# Side-chain replacements in an antibody Fv modelled against ribosomal protein bL21

The starting design is an antibody Fv placed against large ribosomal subunit protein bL21 from Pseudomonadota. All structures and binding effects described here come from computation, and none is an experimental finding.

Target sequence: MYAVFVTGGKQYRASPGDQLQVEKLPAAEGDSVEFTDVLMIGEGRNLKVGKPKVAGGKVKAKVLAQGRTDKVSVIKFKRRTTYKRMGTHRQSFTLVEITGITGGPKQGDGAAAE

Starting design: VH: QVQLQHSGGGLEQPGGSLRISCAASGFTLRQGYVSWVRQAPGKGLQWVSTIDMRSGEIHYADSVRGRFTVSRDTSKNMVYLQMNSLRVEDTALYYCVKEIFNFFFWGQGTLVTVSS VL: DIQMTQSPATLSVSPGETVTLSCRASQSVDGDLAWYRHKAGQAPMILVSGANMLWSGAPARFSGSGYGTEFTLTITSLQSEDFAVYYCLQYDTLPYTFGQGTKVEVK

Modelled complex:
Amino acid sequence: MYAVFVTGGKQYRASPGDQLQVEKLPAAEGDSVEFTDVLMIGEGRNLKVGKPKVAGGKVKAKVLAQGRTDKVSVIKFKRRTTYKRMGTHRQSFTLVEITGITGGPKQGDGAAAE
Amino acid sequence: QVQLQHSGGGLEQPGGSLRISCAASGFTLRQGYVSWVRQAPGKGLQWVSTIDMRSGEIHYADSVRGRFTVSRDTSKNMVYLQMNSLRVEDTALYYCVKEIFNFFFWGQGTLVTVSS
Amino acid sequence: DIQMTQSPATLSVSPGETVTLSCRASQSVDGDLAWYRHKAGQAPMILVSGANMLWSGAPARFSGSGYGTEFTLTITSLQSEDFAVYYCLQYDTLPYTFGQGTKVEVK
């Protein structure tokens, strides 16, 4: 089972056990978090697509670590086609592990028959 | 709480064998890299080996190639270092190190002593 | 193998000073550089990875900088626990290689 979800304005695809570097979350290391902005959930050939979000869709994760950088402007220039320098600013990231996905399709299911 | 826990260290004679292990709890070891790093008494840190947990590709330091073997059991969330043909210079505190993106997690280390 | 050269080898300073440690790579490692503090009798403590990503468990007085072949670690207002050996590690290219260390000691 996998989900596509949005957090911090960015889209991620993940399955339980996957580790992701996401935009900073206001959570402590060891905390459980939930992502509810779920665009789709798939399992095998079954797919549940949100319009725009999957109703009842949740992606559960555990916060593994937090970190931040001080020199984003140099990295931005090397990684972009265009850049207007805005000065130096901090950028923060959270490492999470996906622990579960709920609200996915049931076998032979394209509708909420529960 | 995320942890890397070591076991299997101890005393061995030159030419002997020892297996040390690294178990992850609170997270999985099926993605990123796992390295073994050692520190001999009074010395700096020395890289020993790295396994890519996705592809299974393994690299060894020249000083241990042919004598040490890394293996993994992702179903048990473990990485192993099999140390054969041990030498006195292999005496060190051995760490397993999980790396993913720019994040690193270190185990507490396990002591391996090789002496006659 | 990428050779990592740290300078100075030893730095004698007083508490409260600001210090800068250097690490040079024999070829580009992009931003894949980490800094560790190692106090005798303790496991190494990660401070910085990705050249400039400060870990949440690392004191805010530490900052990393650099890209390619030249890297620095800055410690502002040096504390008693900062008298230790500092290592850089490149993890761009296998085999991963450590610098030889910079010892920061009390003047």

Residues are numbered sequentially along each chain, without an antibody numbering scheme.

The Fv lies across several target strands. In CDR-H1, heavy-chain Thr28, Arg30 and Gln31 hydrogen-bond to target Pro16, Gly17, Gln19 and Glu97, while Phe27 rests against target Leu64. In CDR-H3, heavy-chain Ile100, Phe101, Phe103 and Phe105 surround target Leu95. Light-chain CDR-L2 runs along target Gln66 to Thr69, held by backbone hydrogen bonds from Leu54 and Ser56. Each round modifies the best design so far, called the parent.

## Round 1

Light-chain M53I is predicted to be neutral. Isoleucine keeps methionine's contacts with target Gly67 and Arg68 and also reaches Phe93. Heavy-chain Arg30 gains a salt bridge to target Asp18, while light-chain Asn52 leaves target Thr69. Either nonpolar side chain appears adequate, and the parent stays.

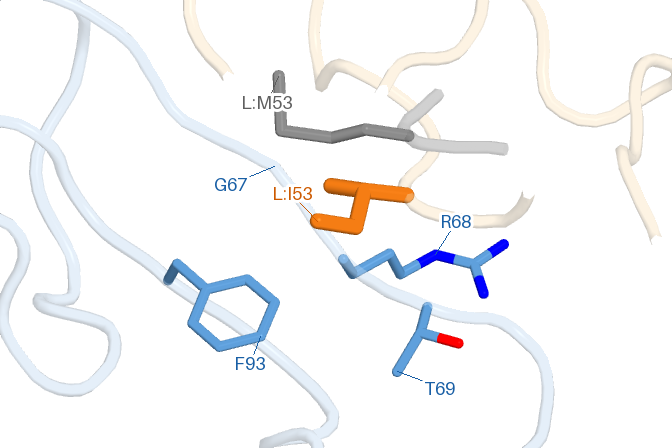
Light-chain M53I, with the old side chain in gray, the new one in orange, and target Gly67, Arg68, Thr69 and Phe93 in blue. The close-ups each come from a single predicted structure, whose polar contacts are dashed; only those that persist from model to model count as bonds in the text.

## Round 2

Heavy-chain T28Q/F101I leaves predicted affinity essentially unchanged. Gln28 keeps the backbone hydrogen bonds to target Gln19 and Glu97 but loses those that threonine's hydroxyl makes to Gly17 and Glu97. Ile101 contacts target Gln21 but no longer Leu20 or Leu95. These contacts seem dispensable here, though the pair offers no gain and is not kept.

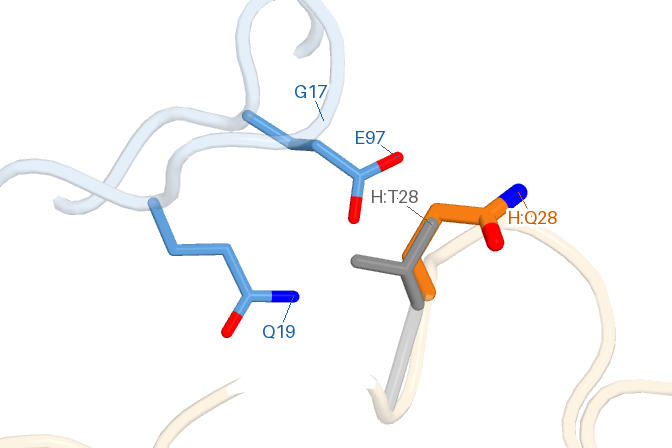
Heavy-chain T28Q beside target Gly17, Gln19 and Glu97.

## Round 3

Heavy-chain Q31G is predicted to be tolerated, with no advantage over the parent, which remains. Removing the side chain removes its packing and hydrogen bond with target Gln19, and heavy-chain Lys98 also loses its bond to that residue. A new salt bridge between heavy-chain Arg30 and target Asp18 may compensate.

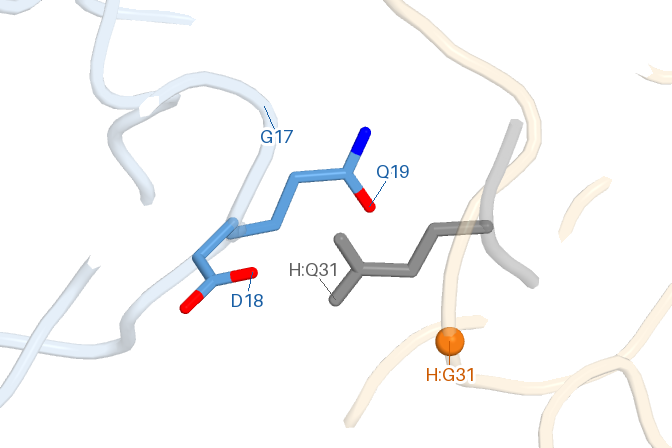
Heavy-chain Q31G near target Gly17, Asp18 and Gln19.

## Round 4

With heavy-chain G26Q and light-chain M53L, predicted affinity increases. Gly26 only grazes target Lys62 and Leu64, whereas Gln26 hydrogen-bonds to Lys62 through both backbone and side chain, its amide being a suitable partner for lysine. Leu53 retains target Gly67 and Arg68 and adds Thr69. The new polar anchor is a plausible cause, but neither replacement is tested alone. Both enter the parent.

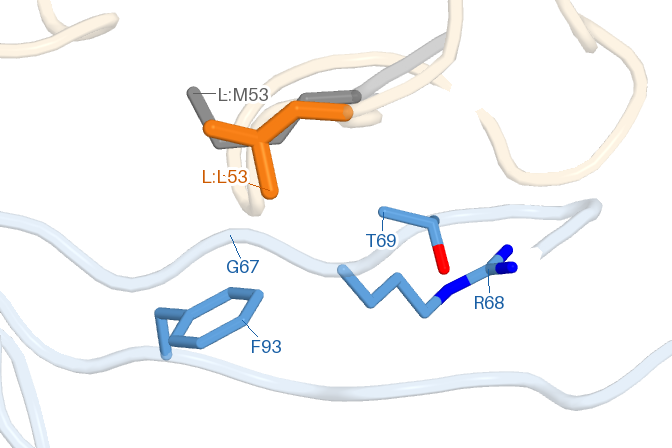
Light-chain M53L with target Gly67, Arg68, Thr69 and Phe93.

## Round 5

Heavy-chain Q31Y with light-chain S56H is predicted to be severely damaging and is discarded. In the parent, Gln31 bonds to the backbone of target Gln19, and Ser56 bonds to target Glu29 and Gln66. The variant cannot be placed reliably on the target, so its contacts are unknown. Either ring might crowd a close polar contact.

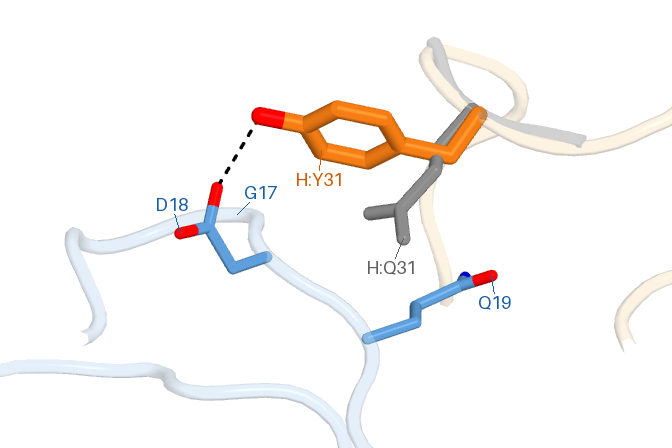
Heavy-chain Q31Y shown with target Gly17, Asp18 and Gln19.

## Round 6

Predicted affinity is lower for heavy-chain T28D with light-chain S56T, and the parent is retained. Asp28 keeps only its backbone hydrogen bonds, and Thr56 holds target Gln66 but loses Glu29. Since Gln28 gives up the same side-chain bonds without penalty in round 2, repulsion between aspartate and target Glu97 is a likelier explanation than their loss. Thr56 may also contribute.

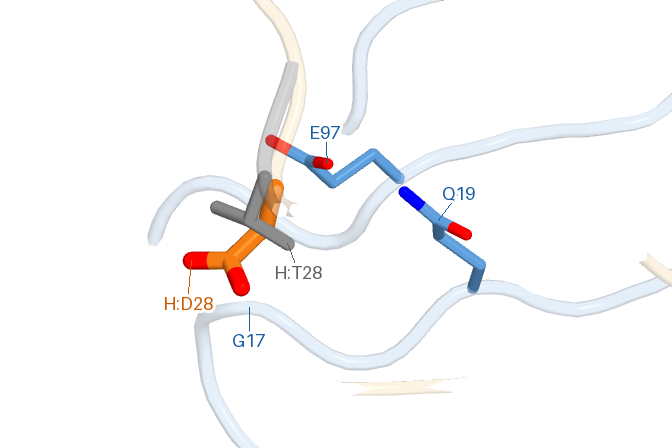
Heavy-chain T28D next to target Gly17, Gln19 and Glu97.

## Round 7

Heavy-chain Q31T with light-chain L54Y is predicted to be neutral and is not carried forward. Thr31 hydrogen-bonds to target Gln19, replacing glutamine's bond to that residue's backbone. Tyr54, like leucine, lies against target Arg68 and keeps the backbone pairing. Heavy-chain Phe103 trades target Gln21 for Phe93, without evident net benefit.

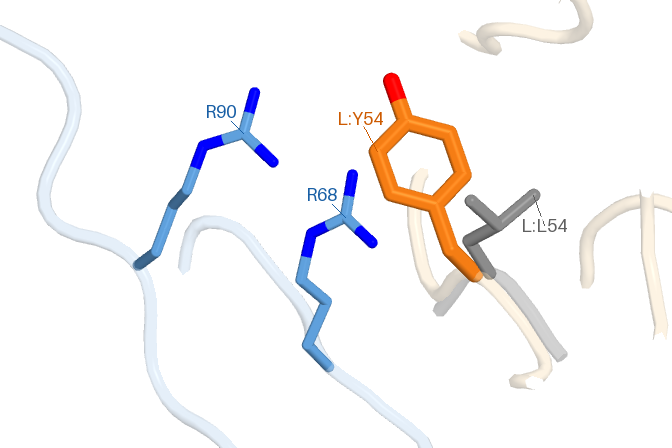
Light-chain L54Y with target Arg68 and Arg90.

## Round 8

Heavy-chain F27L/F101L produces no clear change in predicted affinity, so the parent stands. Leu27 still meets target Leu64, and Leu101 covers target Leu20 and Gln21 and adds Leu95. Heavy-chain Gln26 and Lys98 each lose a hydrogen bond. Aliphatic side chains appear able to do the work of these rings.

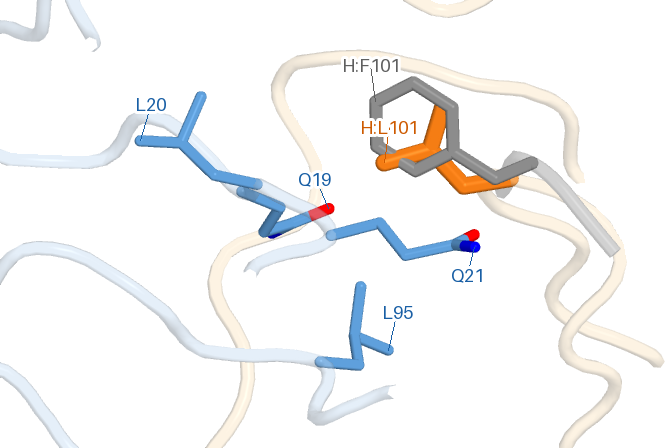
Heavy-chain F101L among target Gln19, Leu20, Gln21 and Leu95.

## Round 9

Light-chain L54W is predicted to be beneficial and joins the parent. Tryptophan keeps leucine's backbone pairing and side-chain contact with target Arg68. Heavy-chain Phe103 leaves target Gln21 and gains Gln66, Gly67 and Phe93. As the only replacement, Trp54 accounts for the gain. Its broad indole may cover the arginine better than leucine does, or than the smaller tyrosine ring of round 7.

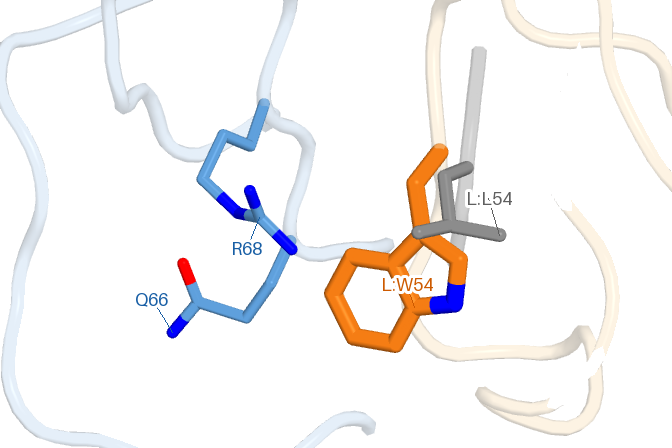
Light-chain L54W alongside target Gln66 and Arg68.

## Round 10

Predicted affinity decreases with light-chain W54L/W55T, and the pair is dropped. Leu54 keeps the backbone bond to target Arg68 but loses the side-chain contact. Trp55 only brushes target Ala65 to Gly67, and Thr55 only Gln66. Heavy-chain Phe103 withdraws from target Gln66 and Gly67. Reversal of round 9 could explain the decline, leaving the effect of Thr55 unresolved.

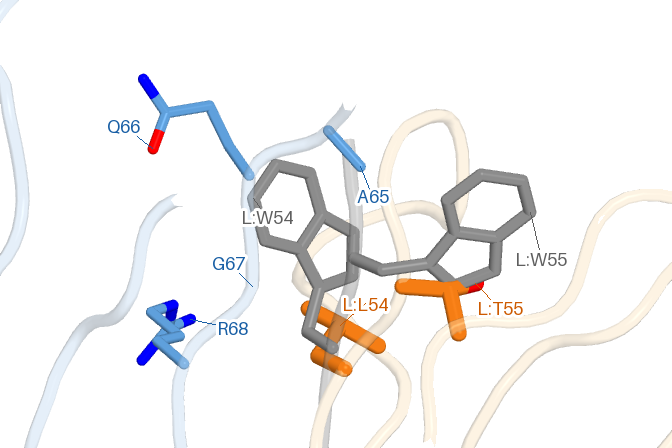
Light-chain W54L/W55T with target Ala65, Gln66, Gly67 and Arg68.

## Round 11

Light-chain N52D/L53I is predicted to be advantageous and becomes the parent. Asn52 hardly engages the target, whereas Asp52 hydrogen-bonds to target Thr69 and lies against Lys71, whose positive charge should suit a carboxylate. Ile53 keeps target Phe93 and releases Thr69.

The pose shifts, and the backbone of light-chain Gly50 bonds to target Lys71, while heavy-chain Phe27 and Ile100 lose their respective contacts with target Leu64 and Leu95. Aspartate is the more probable contributor, since Ile53 is neutral in round 1, although in a different background.

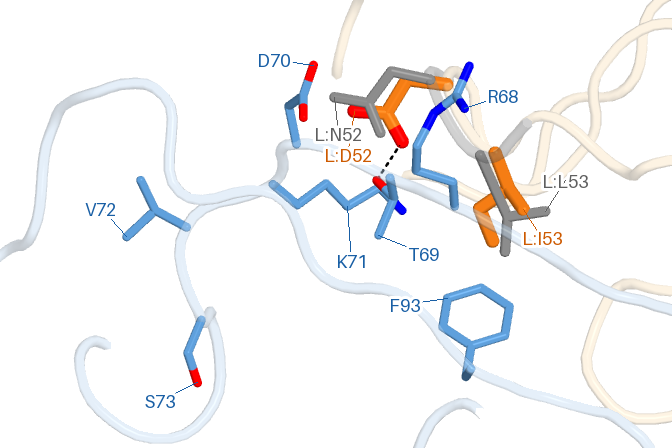
Light-chain N52D/L53I with target Arg68 to Ser73 and Phe93.

## Round 12

For light-chain D52N/W54L, predicted affinity is much lower, and the parent is unchanged. Asn52 makes a backbone bond to target Asp70 in place of aspartate's contacts with Thr69 and Lys71. Leu54 again loses side-chain contact with target Arg68. The pose moves, and light-chain Gly50 releases target Lys71. The result supports Asp52 and Trp54 as a pair without separating their effects.

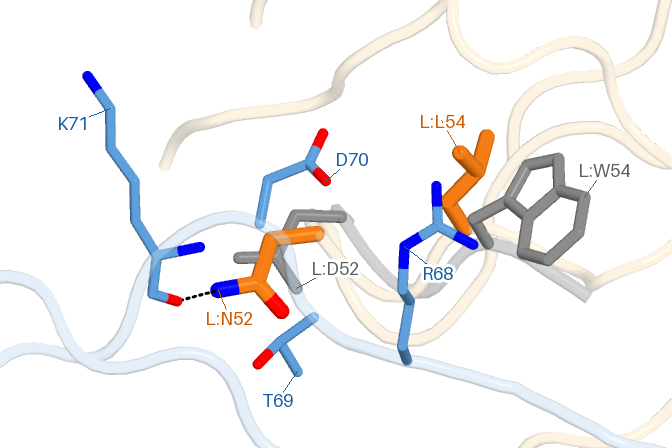
Light-chain D52N/W54L against target Arg68, Thr69, Asp70 and Lys71.

## Round 13

Heavy-chain F101S with light-chain S56R is predicted to be deleterious and is not adopted. Phe101 covers target Leu20, Gln21 and Leu95, but serine makes only marginal contact there. Arg56 keeps the backbone pairing with target Gln66 and loses the bond made by serine's hydroxyl. Reduced nonpolar burial at position 101 would fit the earlier tolerance of isoleucine and leucine, though either replacement could be responsible.

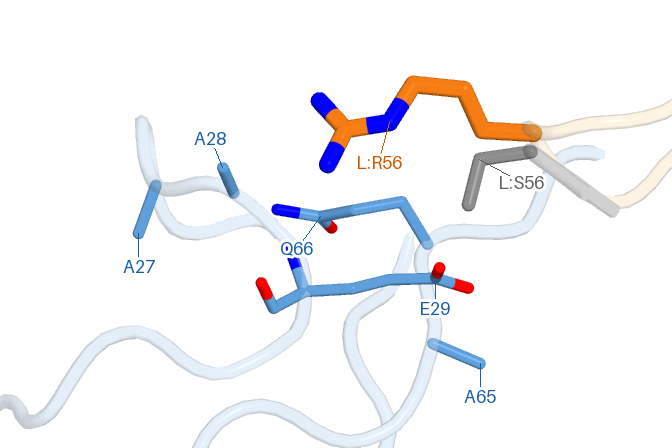
Light-chain S56R near target Glu29, Ala65 and Gln66.

## Round 14

Predicted affinity is higher with heavy-chain I100V and light-chain W55Q, and both are carried forward. Val100 settles against target Leu95, which Ile100 only skims in this parent. Gln55 largely gives up tryptophan's contacts with target Ala65, Gln66, Gly67 and Phe93. Heavy-chain Phe103 regains target Gln66 and Gly67, and heavy-chain Phe27 returns to target Leu64. The smaller side chains may let the heavy chain seat more closely, but their contributions cannot be separated.

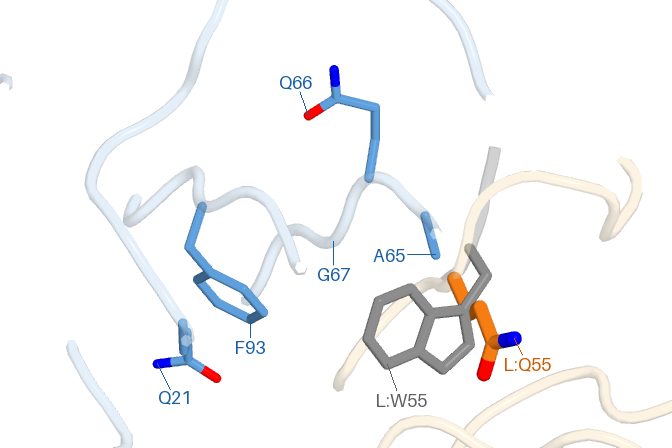
Light-chain W55Q with target Gln21, Ala65, Gln66, Gly67 and Phe93.

## Round 15

Heavy-chain S55T is predicted to be neutral. Neither serine nor threonine at this CDR-H2 position makes a persistent target contact, so the added methyl group has no apparent partner. The parent keeps serine.

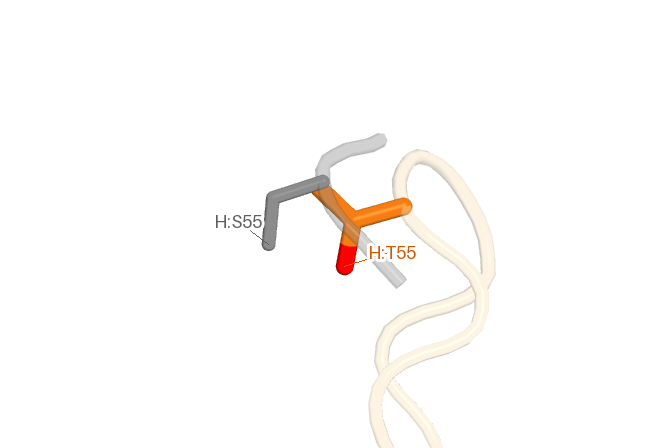
Heavy-chain S55T, with no target residue close enough to be drawn.

## Round 16

Light-chain G50T/Y91P lowers predicted affinity and is set aside. Gly50 lightly contacts target Lys71, and Thr50 does not. Position 91, in CDR-L3, has no stable target contact before or after. The contacts do not explain the decline, although replacing glycine or introducing proline can disturb a loop's backbone.

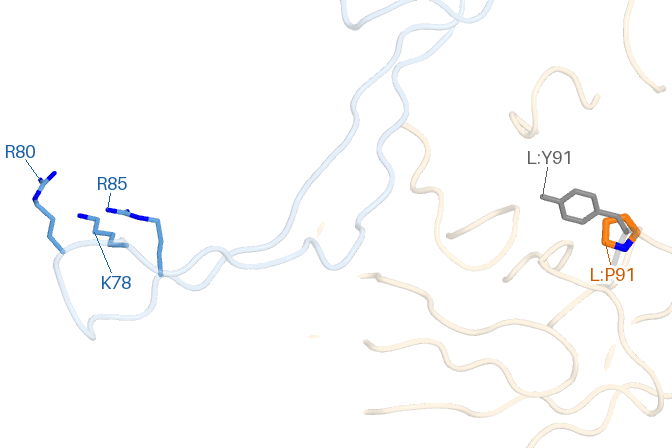
Light-chain Y91P with target Lys78, Arg80 and Arg85.

## Round 17

Light-chain D52W/Y91W is predicted to be damaging, so the parent is kept. Trp52 loses aspartate's hydrogen bond to target Thr69 and its contact with Lys71, and merely grazes Arg68 to Asp70. Trp91, like tyrosine, has no lasting target contact. Loss of the carboxylate is the simplest interpretation and agrees with rounds 11 and 12, but an indirect effect of Trp91 remains possible.

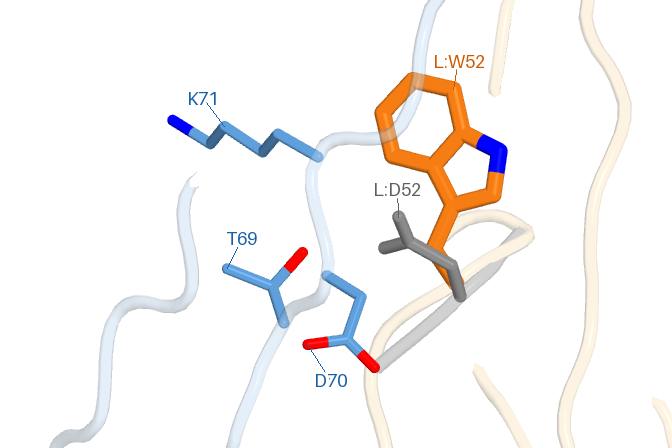
Light-chain D52W beside target Thr69, Asp70 and Lys71.

## Round 18

With heavy-chain F101L/F103I, predicted affinity decreases, and neither replacement is kept. Leu101 preserves contact with target Leu20 and Gln21 and adds a backbone bond to Gln21. Ile103 retains target Phe93 and Leu95 but loses the ring's reach to Ala65, Gln66 and Gly67. Heavy-chain Val100 also leaves target Leu95. Because Leu101 is tolerated in round 8, Ile103 is the more likely cause.

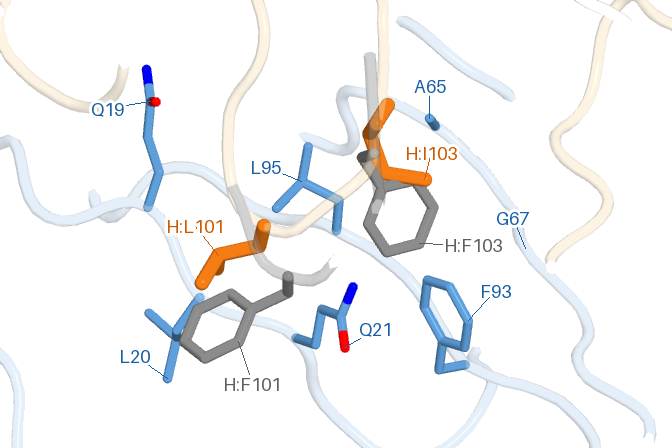
Heavy-chain F101L/F103I with target Leu20, Gln21, Ala65, Gly67, Phe93 and Leu95.

## Best design

The round 14 design is the best overall, with a confidently modelled interface and a predicted affinity far above that of the start. It carries heavy-chain G26Q/I100V and light-chain N52D/M53I/L54W/W55Q.

Final design: VH: QVQLQHSGGGLEQPGGSLRISCAASQFTLRQGYVSWVRQAPGKGLQWVSTIDMRSGEIHYADSVRGRFTVSRDTSKNMVYLQMNSLRVEDTALYYCVKEVFNFFFWGQGTLVTVSS VL: DIQMTQSPATLSVSPGETVTLSCRASQSVDGDLAWYRHKAGQAPMILVSGADIWQSGAPARFSGSGYGTEFTLTITSLQSEDFAVYYCLQYDTLPYTFGQGTKVEVK

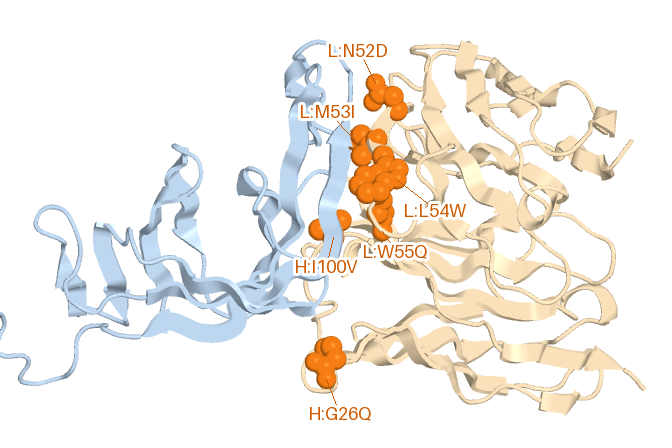
The whole final complex, with the target in pale blue, the binder in pale orange, and side chains that differ from the start as orange spheres.

## What the predictions favor

The predictions favor a nonpolar center bordered by hydrogen bonds. At the center, heavy-chain Val100, Phe103 and Phe105 cover target Leu95, with the Phe103 ring extending to target Ala65 to Gly67 and Phe93. Heavy-chain positions 27 and 101 accept leucine as well as phenylalanine.

Along the light-chain edge, the preferred residues are aspartate at 52 facing target Thr69 and Lys71, a nonpolar residue at 53, tryptophan at 54 against target Arg68, and serine at 56 beside target Glu29 and Gln66. Light-chain position 55 does not need its ring. On the heavy-chain edge, Gln26 pairs with target Lys62, and an uncharged polar residue at 28 suits target Glu97.

The predictions argue against aspartate at heavy-chain 28, serine at 101, isoleucine at 103 and tyrosine at 31. In the light chain, they disfavor losing Asp52 or Trp54, enlarging Ser56, and altering Gly50 or Tyr91. Apart from the preference for Trp54, these cautions rest on paired replacements, so the individual assignments remain inferences.